Student: The target is a DUF1801 domain-containing protein from an unclassified Pedobacter.

Target sequence: MKTDLVEIFQTLKASLYSYQTRGYSVHRDSDTAYELYSEKNRMFNGKEITEFFFSGLYVEDGKVMLKFNATDFKPTDQDLVVFDDHTRGFVLANLDKKKQQDIATFVEIVHAHFKKNKWV

Starting binder: SELLKQIDEILDYAVFLSGEEKKYYRKILKELAEEKGDDEDFREDIEHLRKHFKKEKKRAKKNGLSPAEIARLRSQMRDAVKMLQQ

Here is the predicted structure of the unmutated complex.
């Protein structure tokens, strides 16, 4: 079980890293923040809309926060922290291997949702 | 075909790979294209990979590549191809 915030952050960052080749670009990449946005351009009312939030990983207030864009998304299989109307995820003070695997599975589920909606 | 052209472009952009590594990946990707080329998801994955390594080649031309960056990019290519094989 990991209880060091740096270890938790780096472990979860590794779970997100492969998505850089799957249609997402890195917007923040520091010791305390890692953010992925979709690269896909979308047209809305004749205007091009870019940079659609996918996931963000943060070290904040003695915890690691992992956030996902959950717009139009209602996952039923996991206890998710509600950050706002459109943002769901995890707040972690420790990380075991089961949770790490569950998170990796959840990232893939969110990615599949993005593909279904053509957000990526 | 357009898909095979995109695969060749990916490997041209992969300036961090040896000639032998490019030959290895070209074989795998072309075999996958024969198997999965009609799958829209596969075609999108190839386009995402092409765009990513095009961007990385531009950055490499401007800034050069350190040994650490070469290792990172080689790992990215390996992981991406492994994902496509699933």
């Amino acid at each position: 079980m990991k209880t060091d915030l740096v270890e938790i952050f780096q472990t979860l960052k590794a779970s997100l890293y492969s998505y850089q080749t799957r249609g997402y670009s890195v917007h923040r990449d520091s010791d305390t923040a890692y953010e992925l946005y979709s690269e896909k351009n979308r047209m809305f009312n004749g205007k091009e809309i870019t940079e659609f939030f996918f996931s963000g990983l943060y070290v904040e207030d003695g915890k690691v926060m992992l956030k996902f864009n959950a717009t139009d998304f209602k996952p039923t299989d996991q206890d998710l922290v509600v950050f706002d109307d459109h943002t769901r995820g995890f707040v972690l003070a420790n990380l075991d291997k089961k949770k790490q695997q569950d998170i990796a599975t959840f990232v893939e589920i969110v990615h599949a949702h993005f593909k279904k909606n053509k957000w990526v | 075909s357009e898909l095979l052209k995109q695969i060749d472009e990916i490997l041209d952009y992969a300036v961090f790979l040896s000639g032998e590594e490019k030959k290895y990946y070209r074989k795998i990707l072309k075999e996958l294209a024969e198997e999965k080329g009609d799958d829209e998801d596969f075609r999108e994955d190839i386009e995402h990979l092409r765009k990513h390594f095009k961007k990385e080649k531009k950055r490499a031309k401007k800034n050069g590549l350190s040994p650490a960056e070469i290792a990172r990019l080689r790992s990215q290519m390996r992981d991406a191809v492994k994902m496509l094989q699933q």

Tutor: The structures here are models, so every effect on binding is a prediction rather than a measurement.

Student: The first candidate is E44→Y + D45→L. Both binder residues sit in helix 3 and only graze the target's K115. Does it gain or lose affinity relative to the starting design, our baseline?

Tutor: It is predicted to lose affinity, and it has no reliable placement on the target. Removing two acids near a lysine may cost electrostatic attraction, but neither edit can be blamed individually.

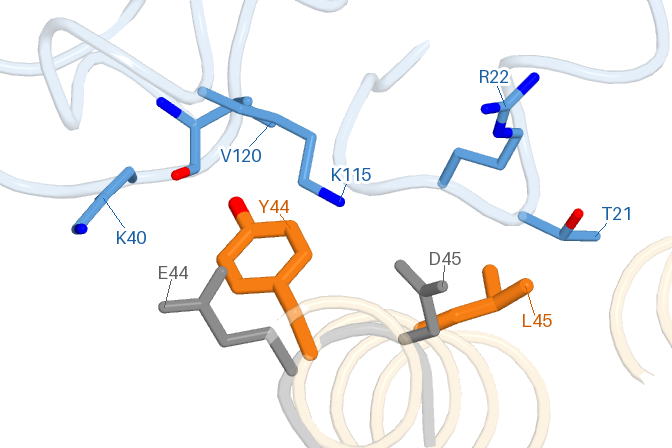
E44→Y + D45→L overlaid on the baseline pose near target T21, R22 and K115, with old side chains gray, new ones orange and target residues blue. In every panel, a dashed line is a polar contact in that particular model; some don't hold up in repeat predictions, and the text doesn't count them.

Student: Would D45→S alone, at that light contact with target K115, change binding?

Tutor: Yes, predicted binding is much weaker, again without a dependable pose. So small a contact hardly explains this, though the aspartate's charge may matter even at a distance.

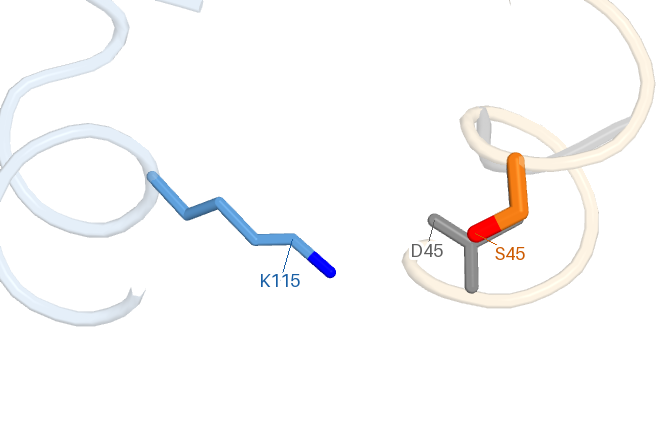
D45→S overlaid on the baseline pose, with target K115.

Student: Binder Q76, in helix 4, rests against target Y17 and T21 and hydrogen-bonds to target Q20. Verdict on Q76→W?

Tutor: Strongly detrimental in the prediction, with no trustworthy binding arrangement. Tryptophan probably cannot reproduce the fit and hydrogen bonding of a slender, flexible amide.

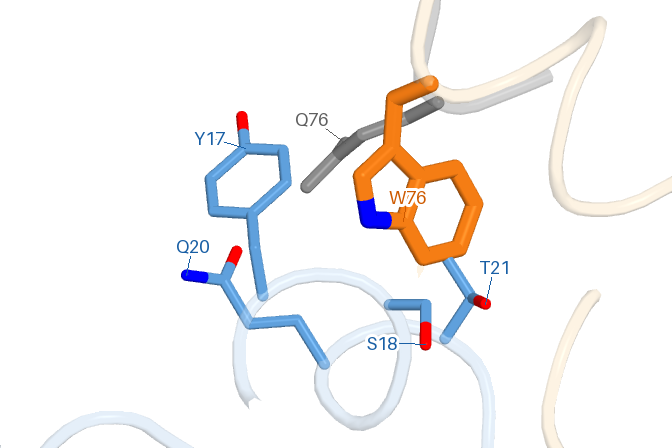
Q76→W overlaid on the baseline pose, with target Y17, S18, Q20 and T21.

Student: Does Q76→Y, replacing the same glutamine, improve affinity?

Tutor: No, predicted affinity drops sharply, and the binder's placement is again uncertain. Tyrosine can hydrogen-bond, but its ring likely holds the hydroxyl in the wrong place to stand in for glutamine.

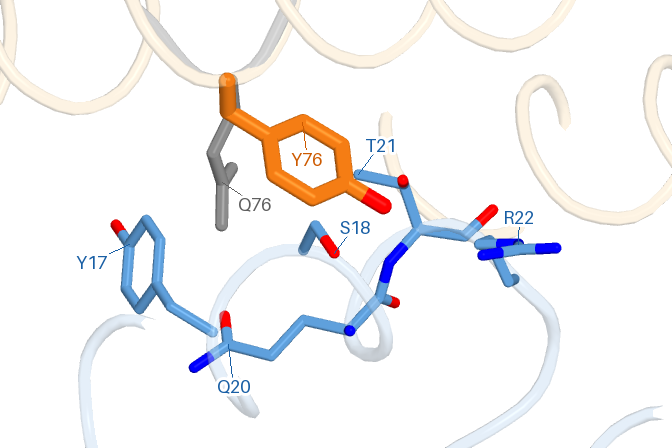
Q76→Y overlaid on the baseline pose, with target Y17, Q20, T21 and R22.

Student: Binder M83, further along helix 4, lies against target R22. Does M83→Q gain or lose affinity?

Tutor: It gains in the model and becomes the baseline. Q83 still lies against R22, and binder A80 now meets target T21. A polar side chain may suit the charged surroundings better than methionine does.

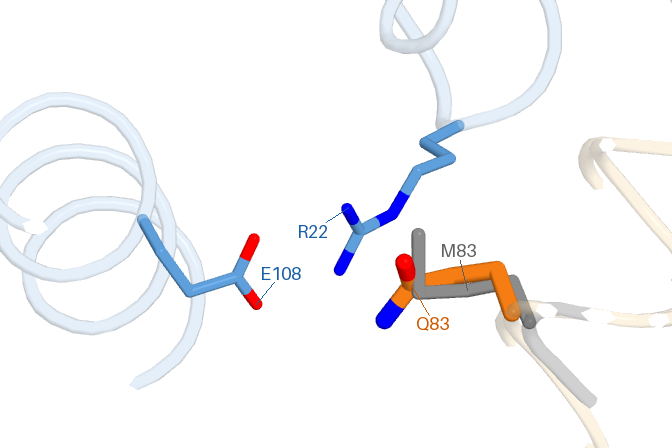
M83→Q, with target R22 and E108.

Student: Binder E44 now brushes target K118, and A80 in helix 4 touches target T21. Would E44→V + A80→S bind any differently?

Tutor: Yes, more weakly, by prediction. V44 makes no lasting contact. S80 hydrogen-bonds to T21, but binder Q76 loses its bond to target Q20. A new hydrogen bond need not be a net gain, though either edit could be responsible.

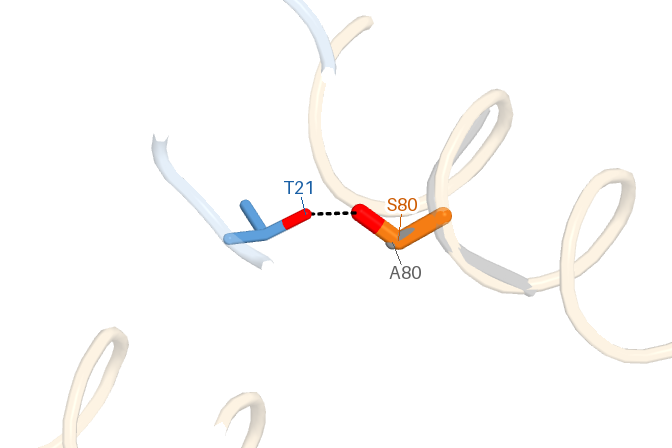
A80→S, with target T21.

Student: Binder E40, in helix 3, forms a salt bridge with target K118. Verdict on E40→L?

Tutor: The prediction is highly detrimental. L40 has no stable contact with the target. Leucine cannot pair with a lysine's charge, so the lost bridge is the likely cause.

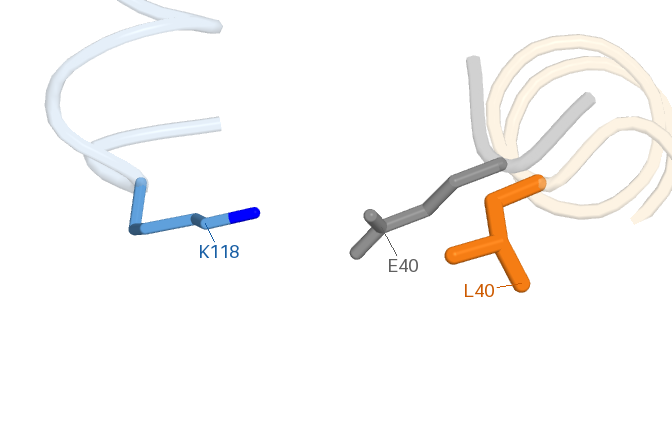
E40→L, with target K118.

Student: Binder L49 in helix 3 sits against target T21, and Q83 against target R22. Does L49→I + Q83→R improve affinity?

Tutor: Yes, computed affinity improves, and both edits enter the baseline. I49 only skims T21, while binder F53 now contacts it. Binder Q76 leaves T21 and hydrogen-bonds to the backbone of target Y17. R83 lies against R22 despite their like charges. The rearrangement around T21 may supply the gain, but the two edits are not separated here.

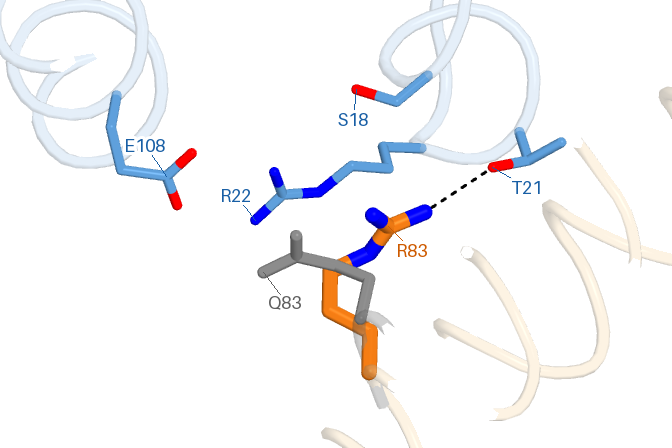
Q83→R, with target S18, T21, R22 and E108.

Student: Binder H52, in helix 3, touches target Q20 and T21 and hydrogen-bonds to the Q20 backbone. Q76 bonds to Q20 and the Y17 backbone. Does H52→V + Q76→D gain or lose affinity?

Tutor: It is expected to lose a great deal. The binder adopts another pose, in which neither new residue keeps a contact. Both side chains are shorter and neither normally donates a hydrogen bond, so together they probably dismantle the anchoring around Q20.

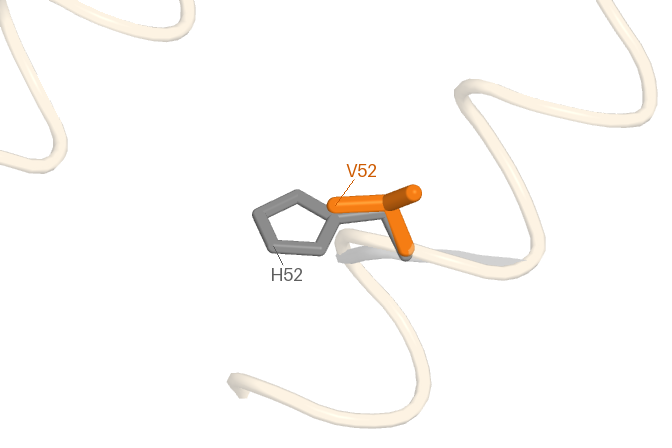
H52→V, with the old binder overlaid on the new pose and no target residue near enough to draw.

Student: Binder L11, in helix 1, has no regular contact with the target. Would L11→I change binding?

Tutor: No, modelled binding is essentially the same, so the baseline stays. I11 also makes no contact, and the binder apparently tolerates this exchange of similar hydrophobic residues.

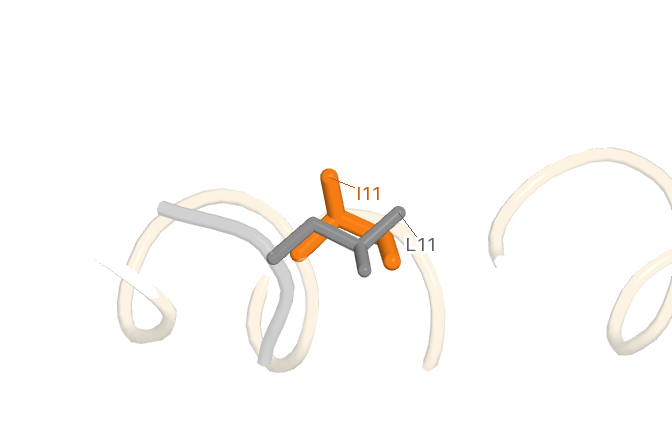
L11→I, with no target residue in range.

Student: In binder helix 3, H48 lies across target R22 and G23, and E56 just reaches target Q20. Verdict on H48→F + E56→K?

Tutor: Very detrimental, as predicted, and no credible pose emerges. Phenylalanine keeps a ring but loses histidine's polar nitrogens, while lysine reverses a charge. Either could upset the fit against this part of the target.

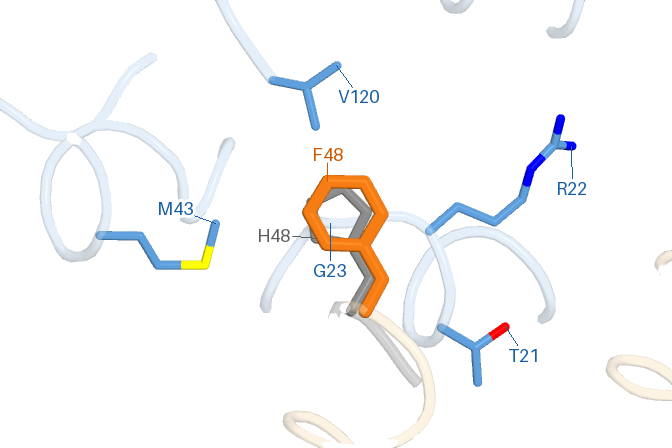
H48→F, with target T21, R22, G23, M43 and V120.

Student: Binder R83 rests on target R22, positive beside positive. Does R83→K improve affinity?

Tutor: No, predicted affinity drops. K83 stays against R22 and adds a salt bridge to target E108, and binder D45 forms one with target K115. Those gains do not explain the loss. Possibly arginine's flat end group lies against another arginine better than lysine's tip can.

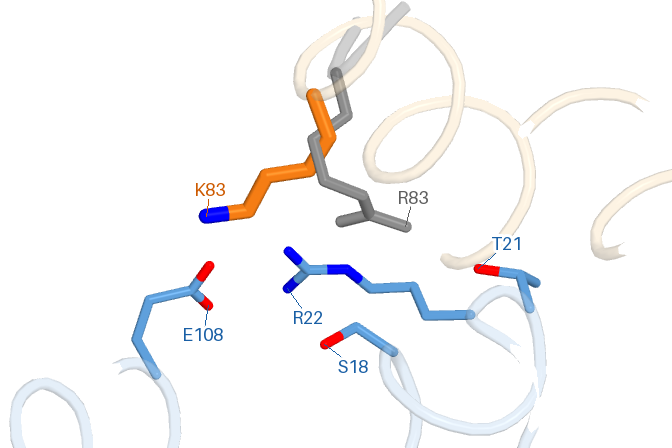
R83→K, with target S18, T21, R22 and E108.

Student: Binder R72, in helix 4, leans on target Y17, and R83 on target R22. Does R72→M + R83→Q gain or lose affinity?

Tutor: Neither, in the prediction, and the baseline is kept. M72 still leans on Y17, Q83 both touches and hydrogen-bonds to R22, and binder D79 meets target S18. Positive charge seems dispensable at these sites, although opposing effects could be cancelling.

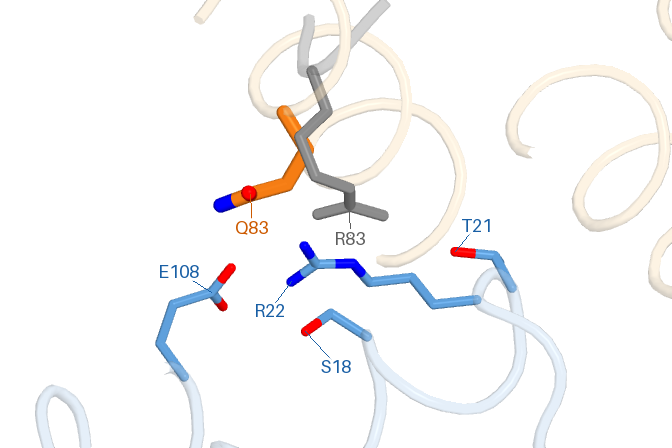
R83→Q, with target S18, T21, R22 and E108.

Student: Binder D45 lightly touches target T21 and K115, and I49 skims T21. Would D45→N + I49→L bind differently?

Tutor: Yes, far more weakly in the model. N45 loses its contacts, L49 presses on T21, and binder Q76 returns to T21, giving up its bond to the target's Y17 backbone. The loss echoes D45→S, but undoing the arrangement seen with isoleucine may also contribute.

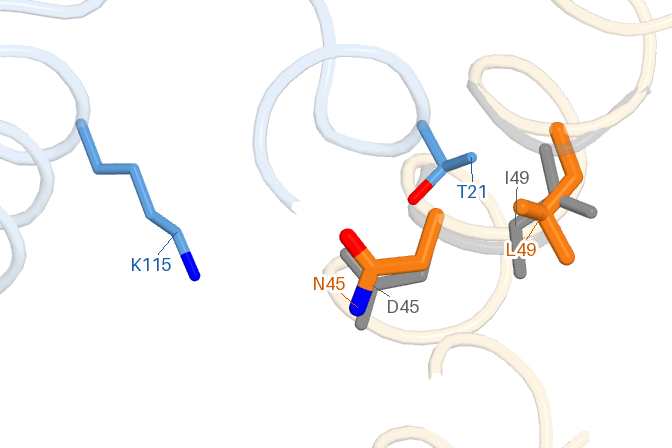
D45→N + I49→L, with target T21 and K115.

Student: In binder helix 3, K55 forms a salt bridge with target E39, while K57 has no consistent target contact. Verdict on K55→R + K57→G?

Tutor: Beneficial, by prediction, so both join the baseline. R55 keeps the bridge, and G57 stays out of contact. Arginine can engage a carboxylate through two nitrogens, which might help, but the contacts are unchanged and the glycine's share is unknown.

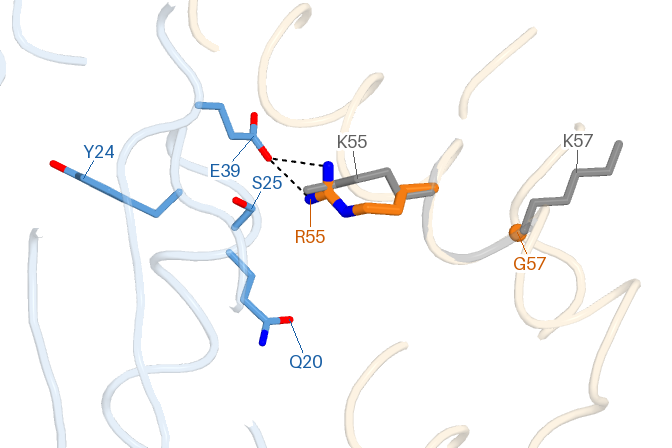
K55→R + K57→G, with target Q20, Y24, S25 and E39.

Student: Binder I49 still skims target T21. Q76 touches target Y17 and hydrogen-bonds to its backbone and to Q20. Does I49→M + Q76→N improve affinity?

Tutor: No, computed affinity falls. M49 grazes T21, and N76 contacts T21 in place of both hydrogen bonds. Binder R83 gains a bond to T21, but binder H52 loses its bond to the Q20 backbone. Asparagine may be too short to reach glutamine's partners, though methionine could also be at fault.

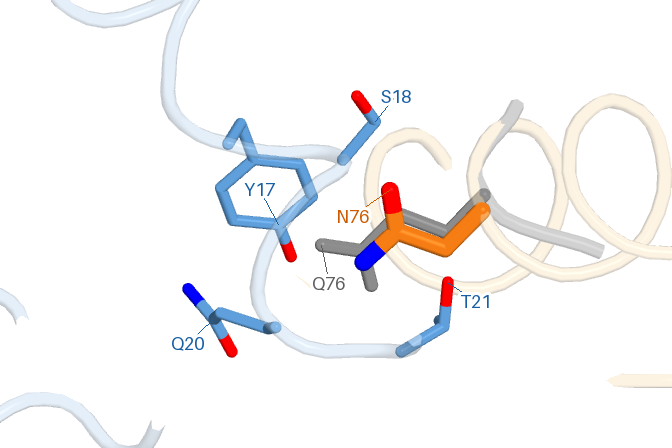
Q76→N, with target Y17, S18, Q20 and T21.

Student: Does I49→M by itself, at that slight contact with target T21, gain or lose affinity?

Tutor: It is predicted to lose heavily. M49 still grazes T21, and binder Q76 now touches it too, which explains little. Isoleucine's branched shape may help position the binder's helices. The paired edit loses less, so that loss cannot simply be assigned to N76.

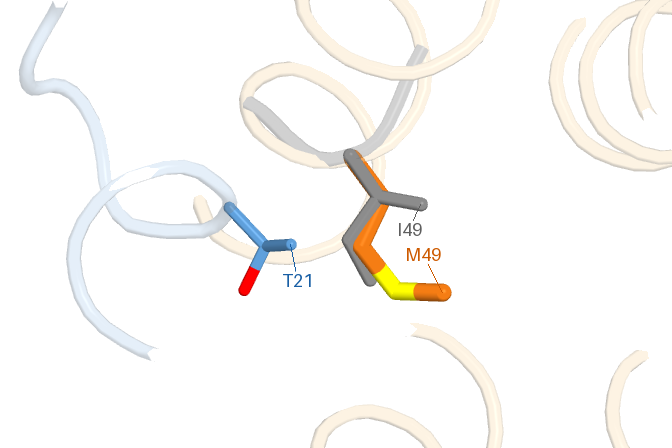
I49→M, with target T21.

Student: Binder D38, in a loop, and K58, in helix 3, make no persistent target contact. Would D38→K + K58→E change binding?

Tutor: No, expected binding is about the same, and the baseline stands. Neither new residue engages the target, and the two reversals preserve net charge, which may explain the indifference.

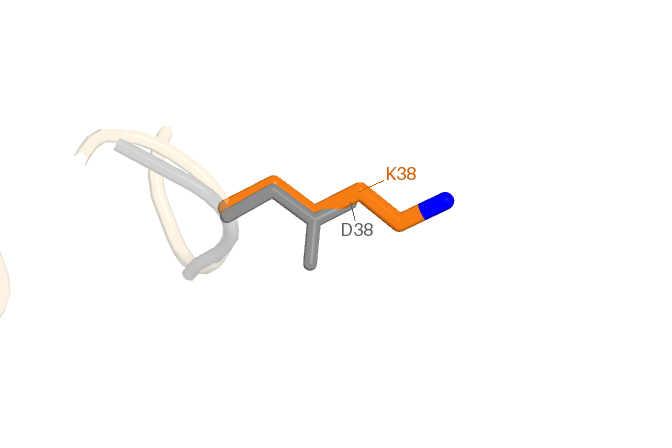
D38→K, with no target residue close enough to show.

Student: Binder L11 in helix 1 and K23 in helix 2 also lack regular target contacts. Verdict on L11→I + K23→E?

Tutor: Neutral in the prediction, so neither is carried forward. Both remain out of contact, which is probably why even a charge reversal matters little.

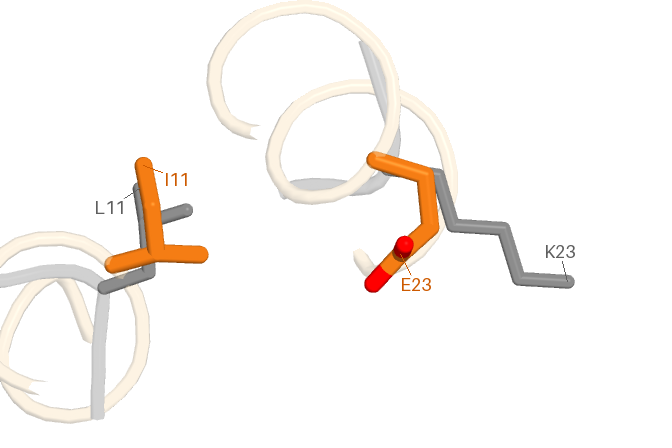
L11→I + K23→E, with no target residue nearby.

Student: Which design is best overall?

Tutor: The one carrying L49→I + K55→R + K57→G + M83→R. It is predicted to bind far better than the start, and its interface is modelled with confidence.

Final binder: SELLKQIDEILDYAVFLSGEEKKYYRKILKELAEEKGDDEDFREDIEHIRKHFKREGKRAKKNGLSPAEIARLRSQMRDAVKRLQQ

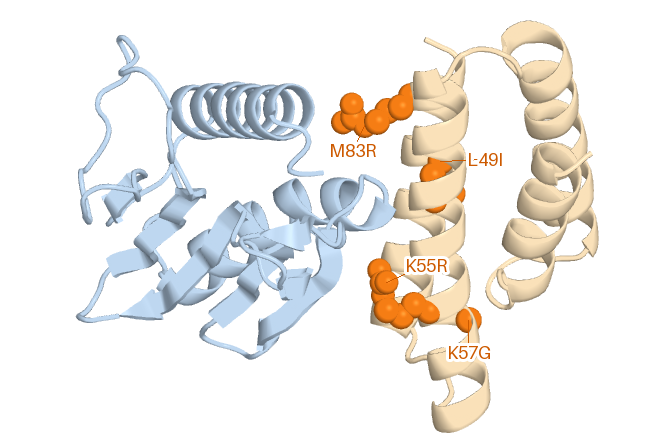
The final complex, with the target pale blue, the binder pale orange and side chains that differ from the start as orange spheres.

Student: What does this target want from a binder?

Tutor: The predictions favor binder helices 3 and 4 gathered around the target's stretch from Y17 to G23. Glutamine at binder position 76 hydrogen-bonds to Q20 and the Y17 backbone, and H52 bonds to the Q20 backbone. H48 covers R22 and G23, F53 meets T21, and R72 lies on Y17 while bonding to Q20. The case for the two histidines rests on their contacts and on paired edits.

Around that core, the models favor isoleucine at binder position 49, arginine or glutamine at 83 against target R22, and positive side chains, K51 and R55, facing target E39. They also favor keeping the binder's acids E40 and D45, seen near target K118 and K115, although neither is a main contact in the final model.

The predictions argue against aromatic rings at 76, methionine at 49, lysine at 83 and neutral replacements at 40 or 45. Shortening 76 also looks risky, though it appears only in paired edits. An extra salt bridge or hydrogen bond is no guarantee of better predicted binding, especially if the bonds to target Q20 and Y17 are lost along the way.